# Designing a nanobody against a Bacteroidota four helix bundle protein

The target is a four helix bundle protein from Bacteroidota.

Target sequence: MAKLRDIKNEVNYLIYEVISDCNTFMSIHPDKKDKAVKLVEEAVKLRNNLIQKINHPTETSSKYFKDLRTDLINGADKIFEKLRKLIK

Starting nanobody, numbered sequentially along the chain: QVQLQESGGGLVQAGESLRLSCAASGGTFSINAMGWFRQAPGKEREFVASIRVFTGRTYAMDFVKGRFTISRDNSKNTLYLQMNSLKPEDTAVYYCAASRVSFDLEAAESYDYWGQGTQVTVSS

The predicted pose of the binder on its target:
């Protein structure tokens, strides 16, 4: 379905941007590489969890997929914020 | 190469509102954050507000919270700053800025691209 393909693309796109930011951070701050690698791992886990929920939905409502998009945004932003705090 | 073009500045009376716009063009797919800075005559450039492009999270300085709102229209690659309840102390040149990273959003040195600035003058 176009709706399911679209949301999978949204998940993959945003998670790849999170990982890209982590990679740039490691290049600039190699002394904090171990902590940033753990954030890459968090991003992969978030991606896999959301893809699993898209592939095995418990409902077919638009609310279910809206909530998944919210989870994606909030989860990605949480990882971005952890990365930002490593600068301080 | 990213180009930023501010507009919407001008002369207003204290208490009025103004909306600044910043149109981004060029390689905008590499922009992860955008923000507004301002510089009053004889003062250093100061951070006003910023937005993380991919999640929409915003940051703003305490002196503008409740009065200024940063937002972005993804379809037009345009950043906005809605300025309400303007005070003479808000008089400054306002600069749009963009960054290739999204993890250091309050520091001017993290911003790679800058606009030319737009003058905002607030009279009592």
């Amino acid at each position: 379905m176009a709706k399911l393909r679209d949301i999978k693309n949204e998940v993959n796109y945003l998670i790849y941007e999170v990982i890209s930011d982590c990679n740039t951070f490691m290049s600039i701050h190699p002394d904090k590489k171990d902590k940033a690698v753990k954030l890459v791992e968090e991003a992969v886990k978030l991606r896999n969890n959301l893809i699993q929920k898209i592939n095995h939905p418990t409902e077919t409502s638009s609310k279910y997929f809206k909530d998944l998009r919210t989870d994606l945004i909030n989860g990605a932003d949480k990882i971005f914020e952890k990365l930002r705090k490593l600068i301080k | 190469q990213v180009q930023l073009q501010e507009s919407g500045g001008g002369l207003v009376q204290a208490g009025e509102s103004l909306r600044l716009s910043c149109a981004a063009s060029g390689g905008t797919f590499s922009i992860n954050a955008m923000g507004w800075f301002r510089q009053a005559p004889g003062k250093e450039r100061e951070f006003v507000a910023s937005i993380r492009v991919f999640t929409g999270r915003t940051y703003a300085m305490d002196f503008v919270k409740g009065r200024f709102t940063i937002s972005r229209d993804n379809s037009k690659n345009t950043l906005y700053l809605q300025m309400n309840s303007l005070k003479p102390e808000d008089t400054a040149v306002y600069y749009c800025a963009a960054s290739r990273v999204s993890f250091d959003l309050e520091a001017a040195e993290s911003y790679d691209y800058w606009g030319q600035g737009t003058q905002v003058t607030v009279s009592s």

Every structure and binding outcome here comes from computation, not from laboratory measurement.

## Aromatic and polar contacts in CDR2 and CDR3

Q: What does Y59F/F103L do? Nanobody Y59 hydrogen-bonds to target E81 and rests against E81 and R84, while F103 nestles among target D21, F25, L83, R84 and I87.

A: It is predicted to weaken binding greatly, and no reliable pose emerges. Losing the tyrosine hydroxyl, shrinking the side chain on a largely hydrophobic patch, or both could be responsible.

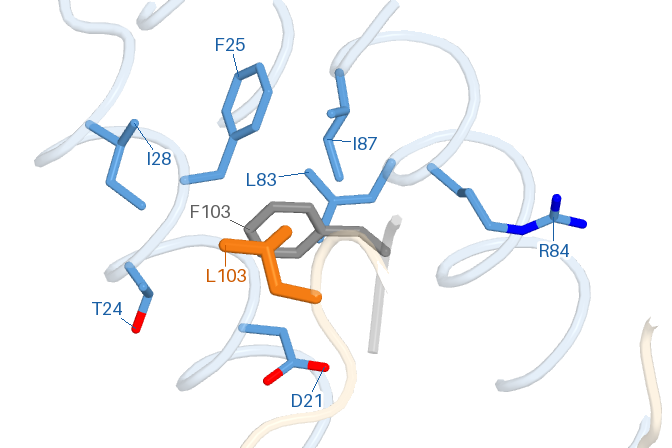
F103L near target residues including F25, L83 and I87, with the old side chain gray, the new one orange and the target blue. These views use one predicted model apiece and draw its polar contacts as dashes; the description keeps to bonds found in a majority of the models.

Q: How does R52E/F54Y fare? R52 forms salt bridges with target D77 and E81 and leans on F80; F54 lies against target Y13, L14 and E17.

A: This mutant is expected to be a much weaker binder, with no trustworthy placement. A glutamate facing two acids probably turns attraction into repulsion, though the added hydroxyl may also matter.

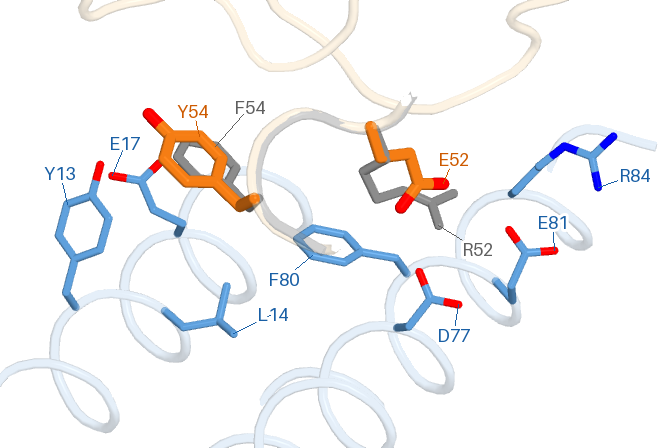
R52E/F54Y overlaid on the earlier pose, near target Y13, L14, D77 and E81.

Q: What about T55S/V101I/S102G? T55 hydrogen-bonds to target D77 and touches F80, V101 meets target T24, and S102 bonds to target D21 through both backbone and side chain.

A: Predicted binding falls sharply, and the complex is unresolved. Serine lacks threonine's methyl group, isoleucine adds bulk and glycine may loosen the loop, so there are several suspects.

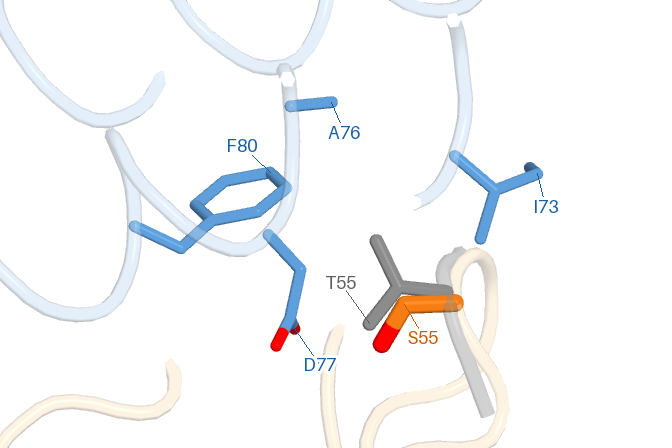
T55S overlaid on the earlier pose, near target I73, D77 and F80.

Q: Can CDR3 take S102Y/F103I/E106D? S102 bonds to target D21, F103 covers the patch around target F25, and E106 pairs with target R84.

A: The trio is predicted to weaken binding severely and yields no dependable pose. Tyrosine may crowd serine's spot, isoleucine lacks a flat ring, and aspartate may fall short of the arginine.

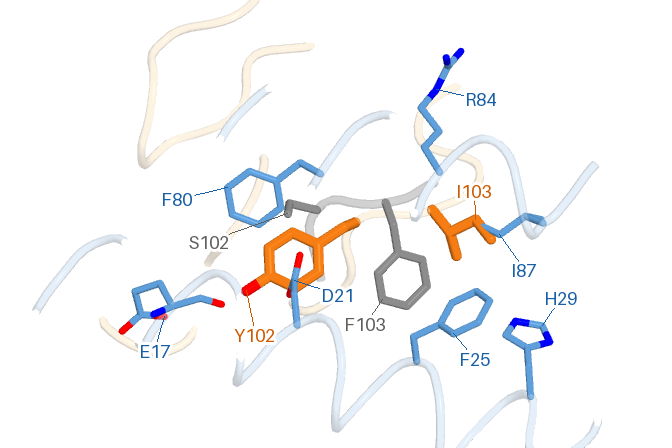
S102Y/F103I overlaid on the earlier pose, near target D21, F25, F80 and I87.

Q: What happens with T55D/Y59E, at the residues that hydrogen-bond to target D77 and E81?

A: A far weaker binder is expected, and its position is uncertain. Both substitutions put a negative charge where a hydroxyl met an acid, making repulsion a likely cause.

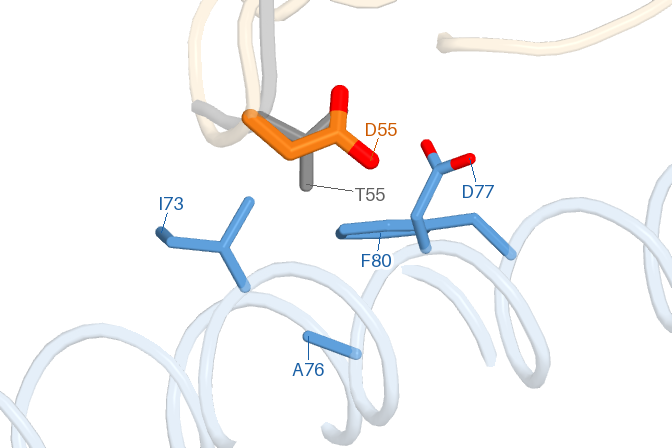
T55D overlaid on the earlier pose, near target I73, D77 and F80.

Q: How about S102R/F103Y, replacing the serine at target D21 and the ring against target F25, L83 and I87?

A: The pair is predicted to weaken binding markedly, leaving no convincing pose. Arginine could complement D21 but may be too long, and tyrosine may push a hydroxyl into oily surroundings.

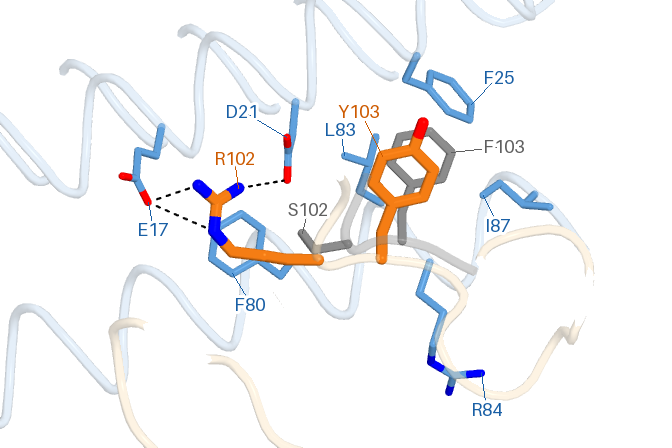
S102R/F103Y near target D21, F25, L83 and I87.

## Across the three loops

Q: What comes of N32L/R52F/Y59R? N32, in CDR1, hydrogen-bonds to target D21; R52 bridges target D77 and E81; Y59 bonds to E81.

A: This mutant is expected to be a weaker binder, and it cannot be placed reliably. Phenylalanine cannot replace R52's salt bridges, and an arginine at 59 might repel target R84, but no single substitution can be blamed.

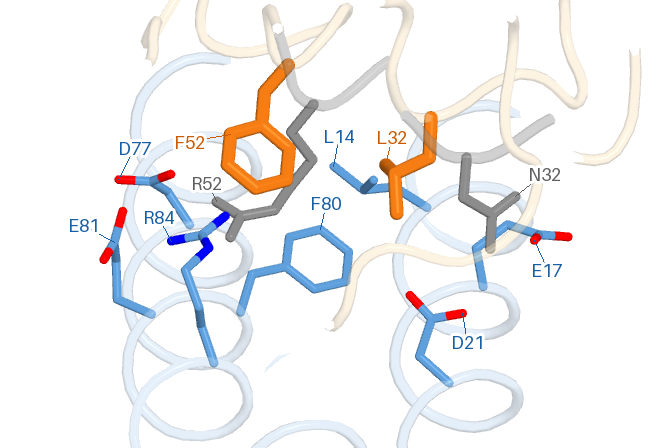
N32L/R52F near target D21, D77, F80 and E81.

Q: And R100A/D104N/S110G? R100 only grazes target D21, D104 rests on target I87, and S110 makes no lasting contact.

A: It is predicted to strengthen binding and becomes the running best, carrying all three substitutions forward. A100 still grazes D21, N104 stays on I87, G110 remains out of contact, and nanobody S102 now touches target F80. A neutral amide may suit isoleucine better than a charge does, or the loop may settle differently; the credit cannot be divided.

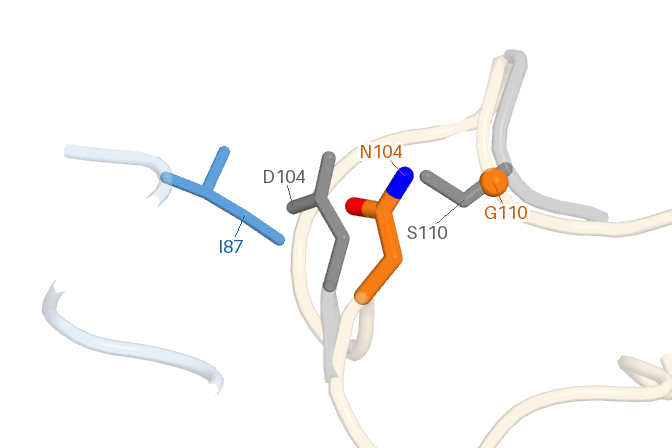
D104N/S110G, with target I87.

Q: What does T55N/Y59F do to the new running best? Here T55 touches target I73 and F80 and bonds to D77, while Y59 bonds to target E81 and R84.

A: Binding is predicted to weaken a great deal, with no credible pose. Phenylalanine cannot make Y59's side-chain hydrogen bonds, and asparagine may fit poorly against I73 and F80.

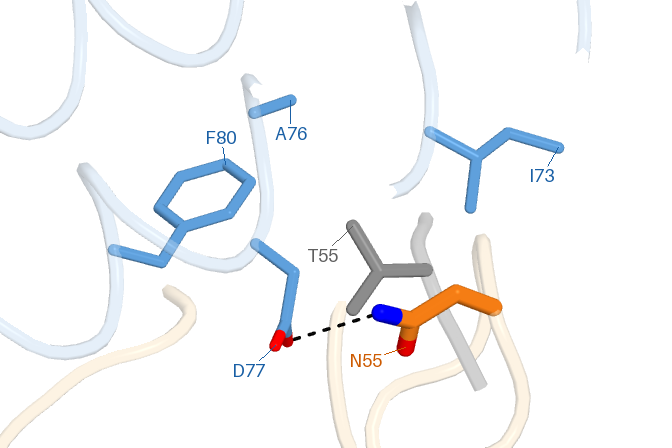
T55N near target I73, D77 and F80.

Q: How does R57N/Y59F/S102D compare? R57 forms salt bridges with target D77 and E81, Y59 bonds to E81 and R84, and S102 sits at target D21 and F80.

A: It is expected to be a much weaker binder, and its docking is unsettled. Removing a positive charge and a hydroxyl while placing an acid beside D21 probably works against this acidic surface.

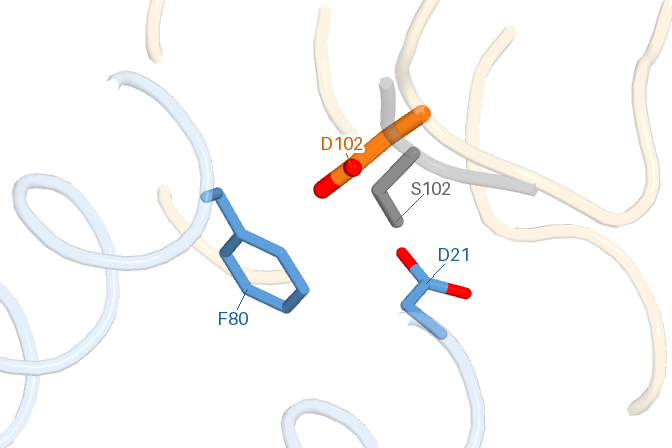
S102D overlaid on the earlier pose, near target D21 and F80.

Q: What about S102R/F103V/E106Q? These positions supply the bonds to target D21, the ring on the target's F25 patch and the salt bridge to target R84.

A: The prediction is a steep weakening of binding, without a reliable structure. Valine may underfill the patch, glutamine gives up the charge pair, and arginine may again be too large.

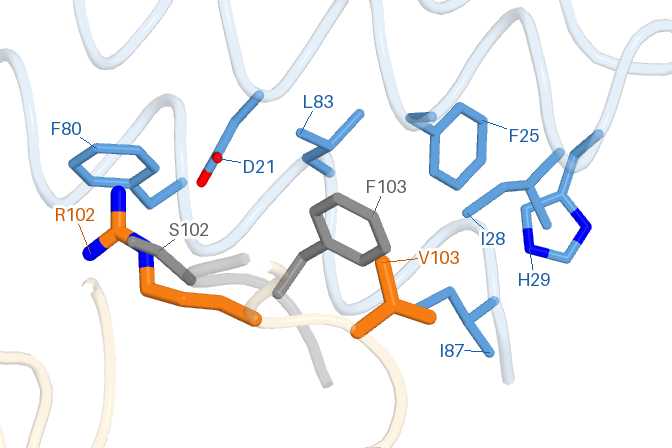
S102R/F103V overlaid on the earlier pose, near target D21, F25, L83 and I87.

Q: Does I31L/S99G/A100R matter? I31 and S99 have no steady target contact, and A100, which reverts to arginine, just brushes target D21.

A: It is predicted to weaken binding substantially, and no pose is well supported. The contacts do not explain this. An effect on loop shape is possible, but the returning arginine is only one candidate.

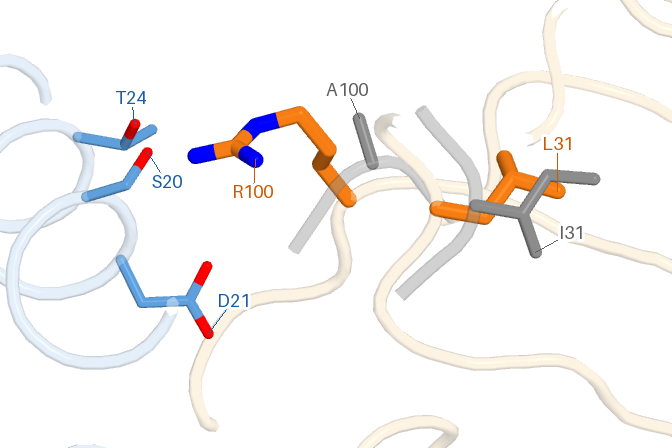
I31L/A100R overlaid on the earlier pose, near target S20, D21 and T24.

Q: What follows from Y59A/V101L/E106S? Y59 and E106 both engage target R84, Y59 also bonds to target E81, and V101 rests on target T24.

A: Expect a far weaker binder, with an uncertain position. Shortening two partners of R84 plausibly leaves that edge of the site unsupported, and leucine may fit differently from valine.

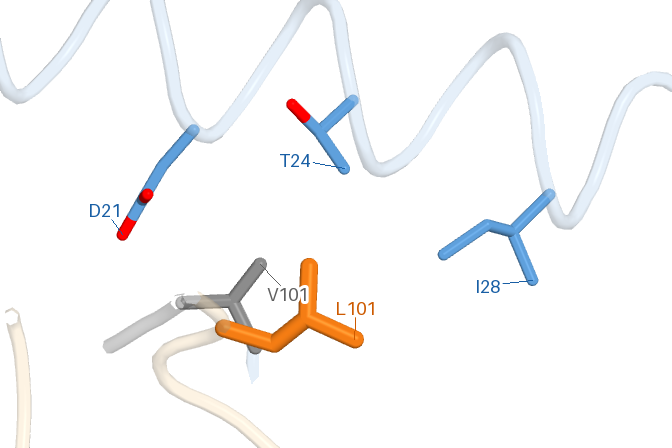
V101L overlaid on the earlier pose, near target D21, T24 and I28.

Q: What is the effect of N32G/E109S? N32 hydrogen-bonds to target D21, whereas E109 has no persistent contact.

A: This mutant is expected to be a stronger binder, and both substitutions join the running best. Neither new residue holds on to the target, so contacts do not account for the gain. Glycine may relieve strain, or dropping a negative charge may ease the approach to an acidic surface.

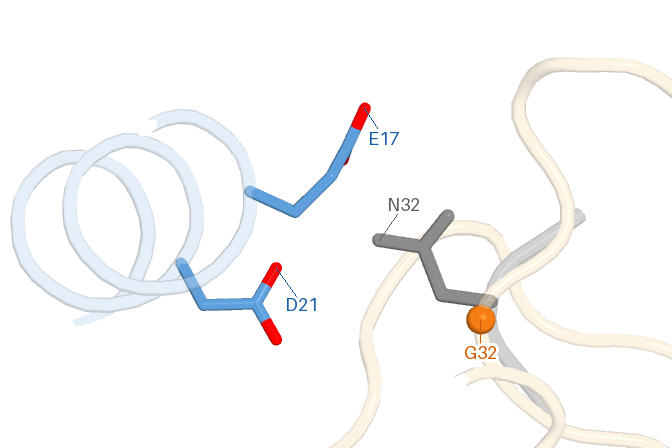
N32G near target E17 and D21.

## Around target D77, E81 and D21

Q: How does R57D/L105I fare? R57 pairs with target D77 and E81, and L105 scarcely reaches target R84.

A: It is predicted to weaken binding strongly. D57 lies against D77, acid beside acid, and both of R57's salt bridges are gone. I105 now presses on R84, while nanobody Y59 loses its hydrogen bond to that residue. The charge reversal is the likeliest cause, though it is not tested alone.

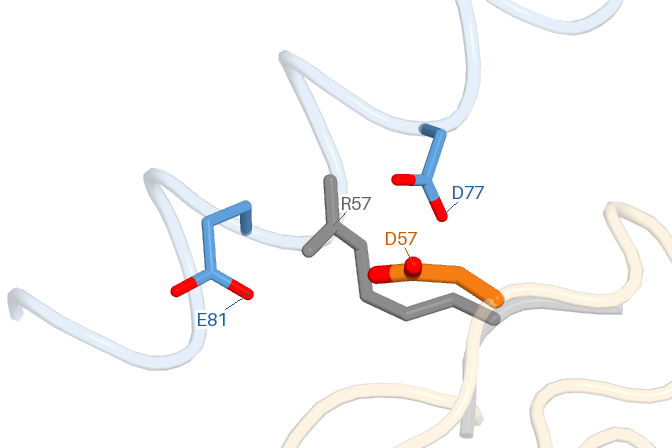
R57D near target D77 and E81.

Q: What about T55S/Y59G? T55 meets target I73, D77 and F80, and Y59 bonds to target E81 and R84.

A: A much weaker binder is expected. The nanobody adopts a different pose, in which neither S55 nor G59 keeps steady contact. Together, the original side chains probably help fix CDR2 in place.

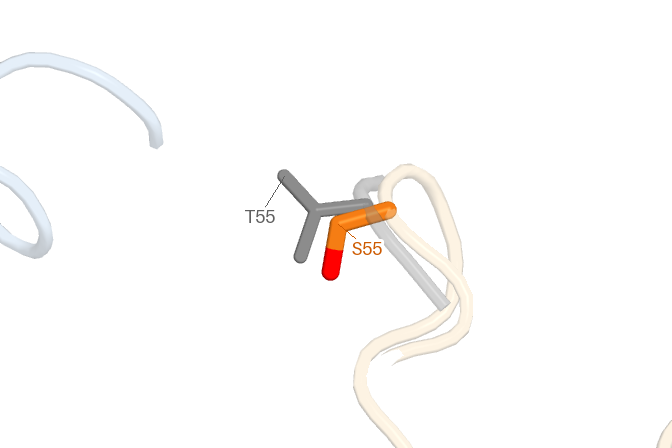
T55S with the earlier binder overlaid on the new pose, where no target residue is close enough to draw.

Q: What does V101S/S102V/L105M change? V101 lies on target D21 and T24, S102 touches target F80 and bonds to D21 through its backbone, and L105 skims target R84.

A: Predicted binding weakens considerably. S101 hardly reaches D21 and M105 makes no steady contact. V102 keeps both the backbone bond and the F80 contact, and F103 adds contacts with target T24 and I28. Lost packing at 101 may outweigh these, although the other substitutions could contribute.

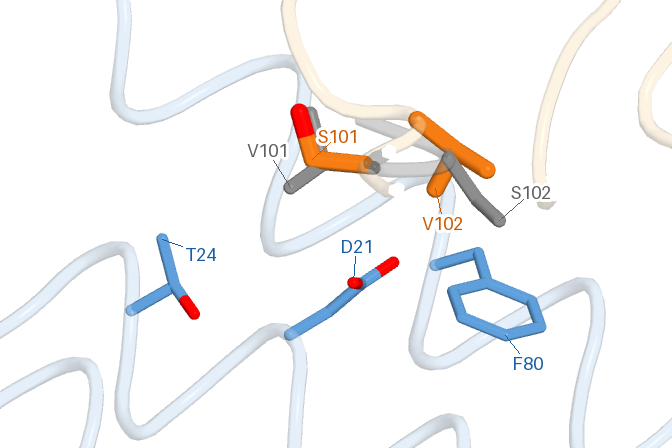
V101S/S102V near target D21, T24 and F80.

Q: How does R52M/V101F/F103Y do? R52 bridges target D77 and E81 while sitting near the like-charged R84, V101 meets target D21 and T24, and F103 covers the target's F25 patch.

A: It is expected to be a far weaker binder and has no dependable pose. Any relief from repulsion by R84 is probably outweighed by lost salt bridges, extra bulk or a misplaced hydroxyl.

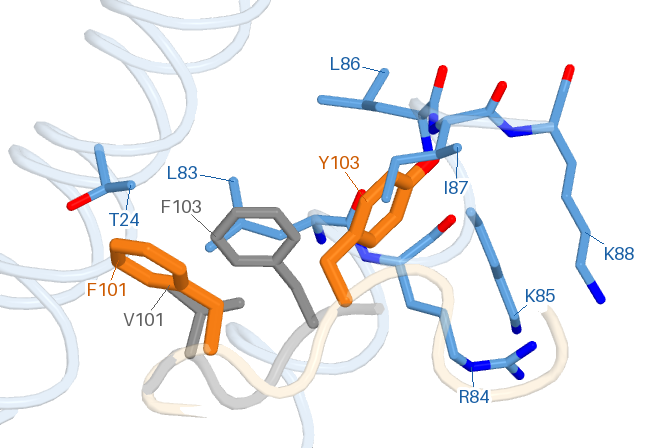
V101F/F103Y overlaid on the earlier pose, near target residues including T24, L83 and I87.

Q: And R52K/S102G/L105F? R52 pairs with target D77 and E81, S102 contacts target D21 and F80, and L105 lightly touches target R84.

A: These substitutions are predicted to weaken binding greatly, leaving the complex unresolved. Lysine keeps the charge but may not span two acids as arginine does; a floppier 102 or bulkier 105 could equally be responsible.

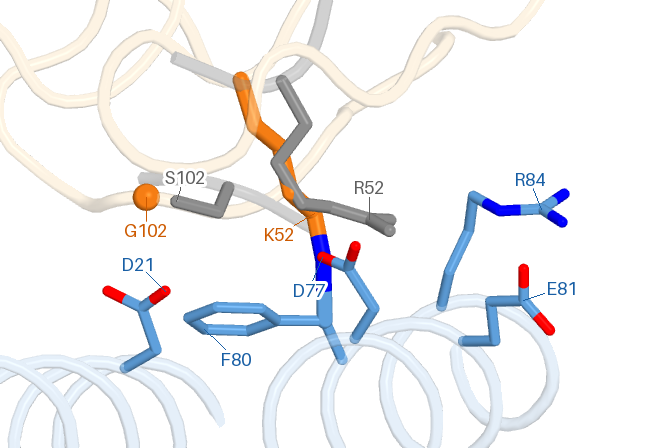
R52K/S102G near target D21, D77, F80 and E81.

## What this target wants from a binder

The best design overall carries N32G/R100A/D104N/E109S/S110G. It is expected to be a much stronger binder than the starting nanobody, though its modelled interface earns only moderate confidence.

Final sequence: QVQLQESGGGLVQAGESLRLSCAASGGTFSIGAMGWFRQAPGKEREFVASIRVFTGRTYAMDFVKGRFTISRDNSKNTLYLQMNSLKPEDTAVYYCAASAVSFNLEAASGYDYWGQGTQVTVSS

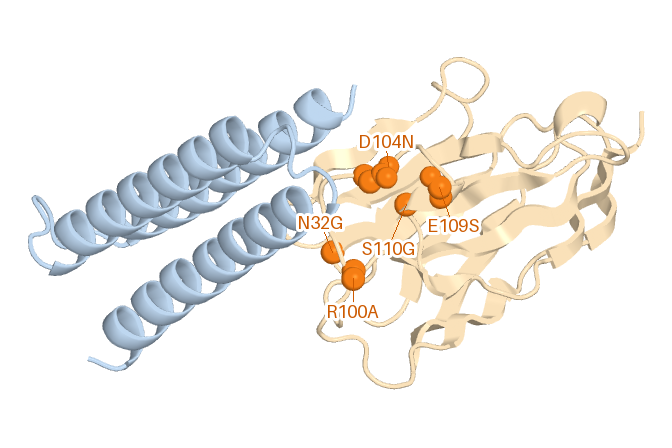
The final complex, with the target pale blue, the nanobody pale orange and side chains that differ from the start as orange spheres.

In CDR2, the predictions favor arginines at 52 and 57 facing target D77 and E81. They also favor T55, which combines a hydrogen bond to D77 with packing on target I73 and F80, and Y59, whose hydroxyl can bond to target E81 and R84. F54 supplies a ring against target Y13, L14, E17 and F80.

In CDR3, they favor compact V101 on target D21 and T24, and small S102 with its backbone bonded to D21. F103 gives the target's F25, L83 and I87 an aromatic ring without a hydroxyl, neutral N104 lies beside I87, and acidic E106 pairs with R84.

The modelled gains come from smaller or uncharged residues around this core. What to avoid, on these predictions, is placing acids beside target D21, D77 or E81, stripping the arginines or hydroxyls from CDR2, and resizing positions 101 to 103. Every mutant combines substitutions, so each single-position preference remains an inference.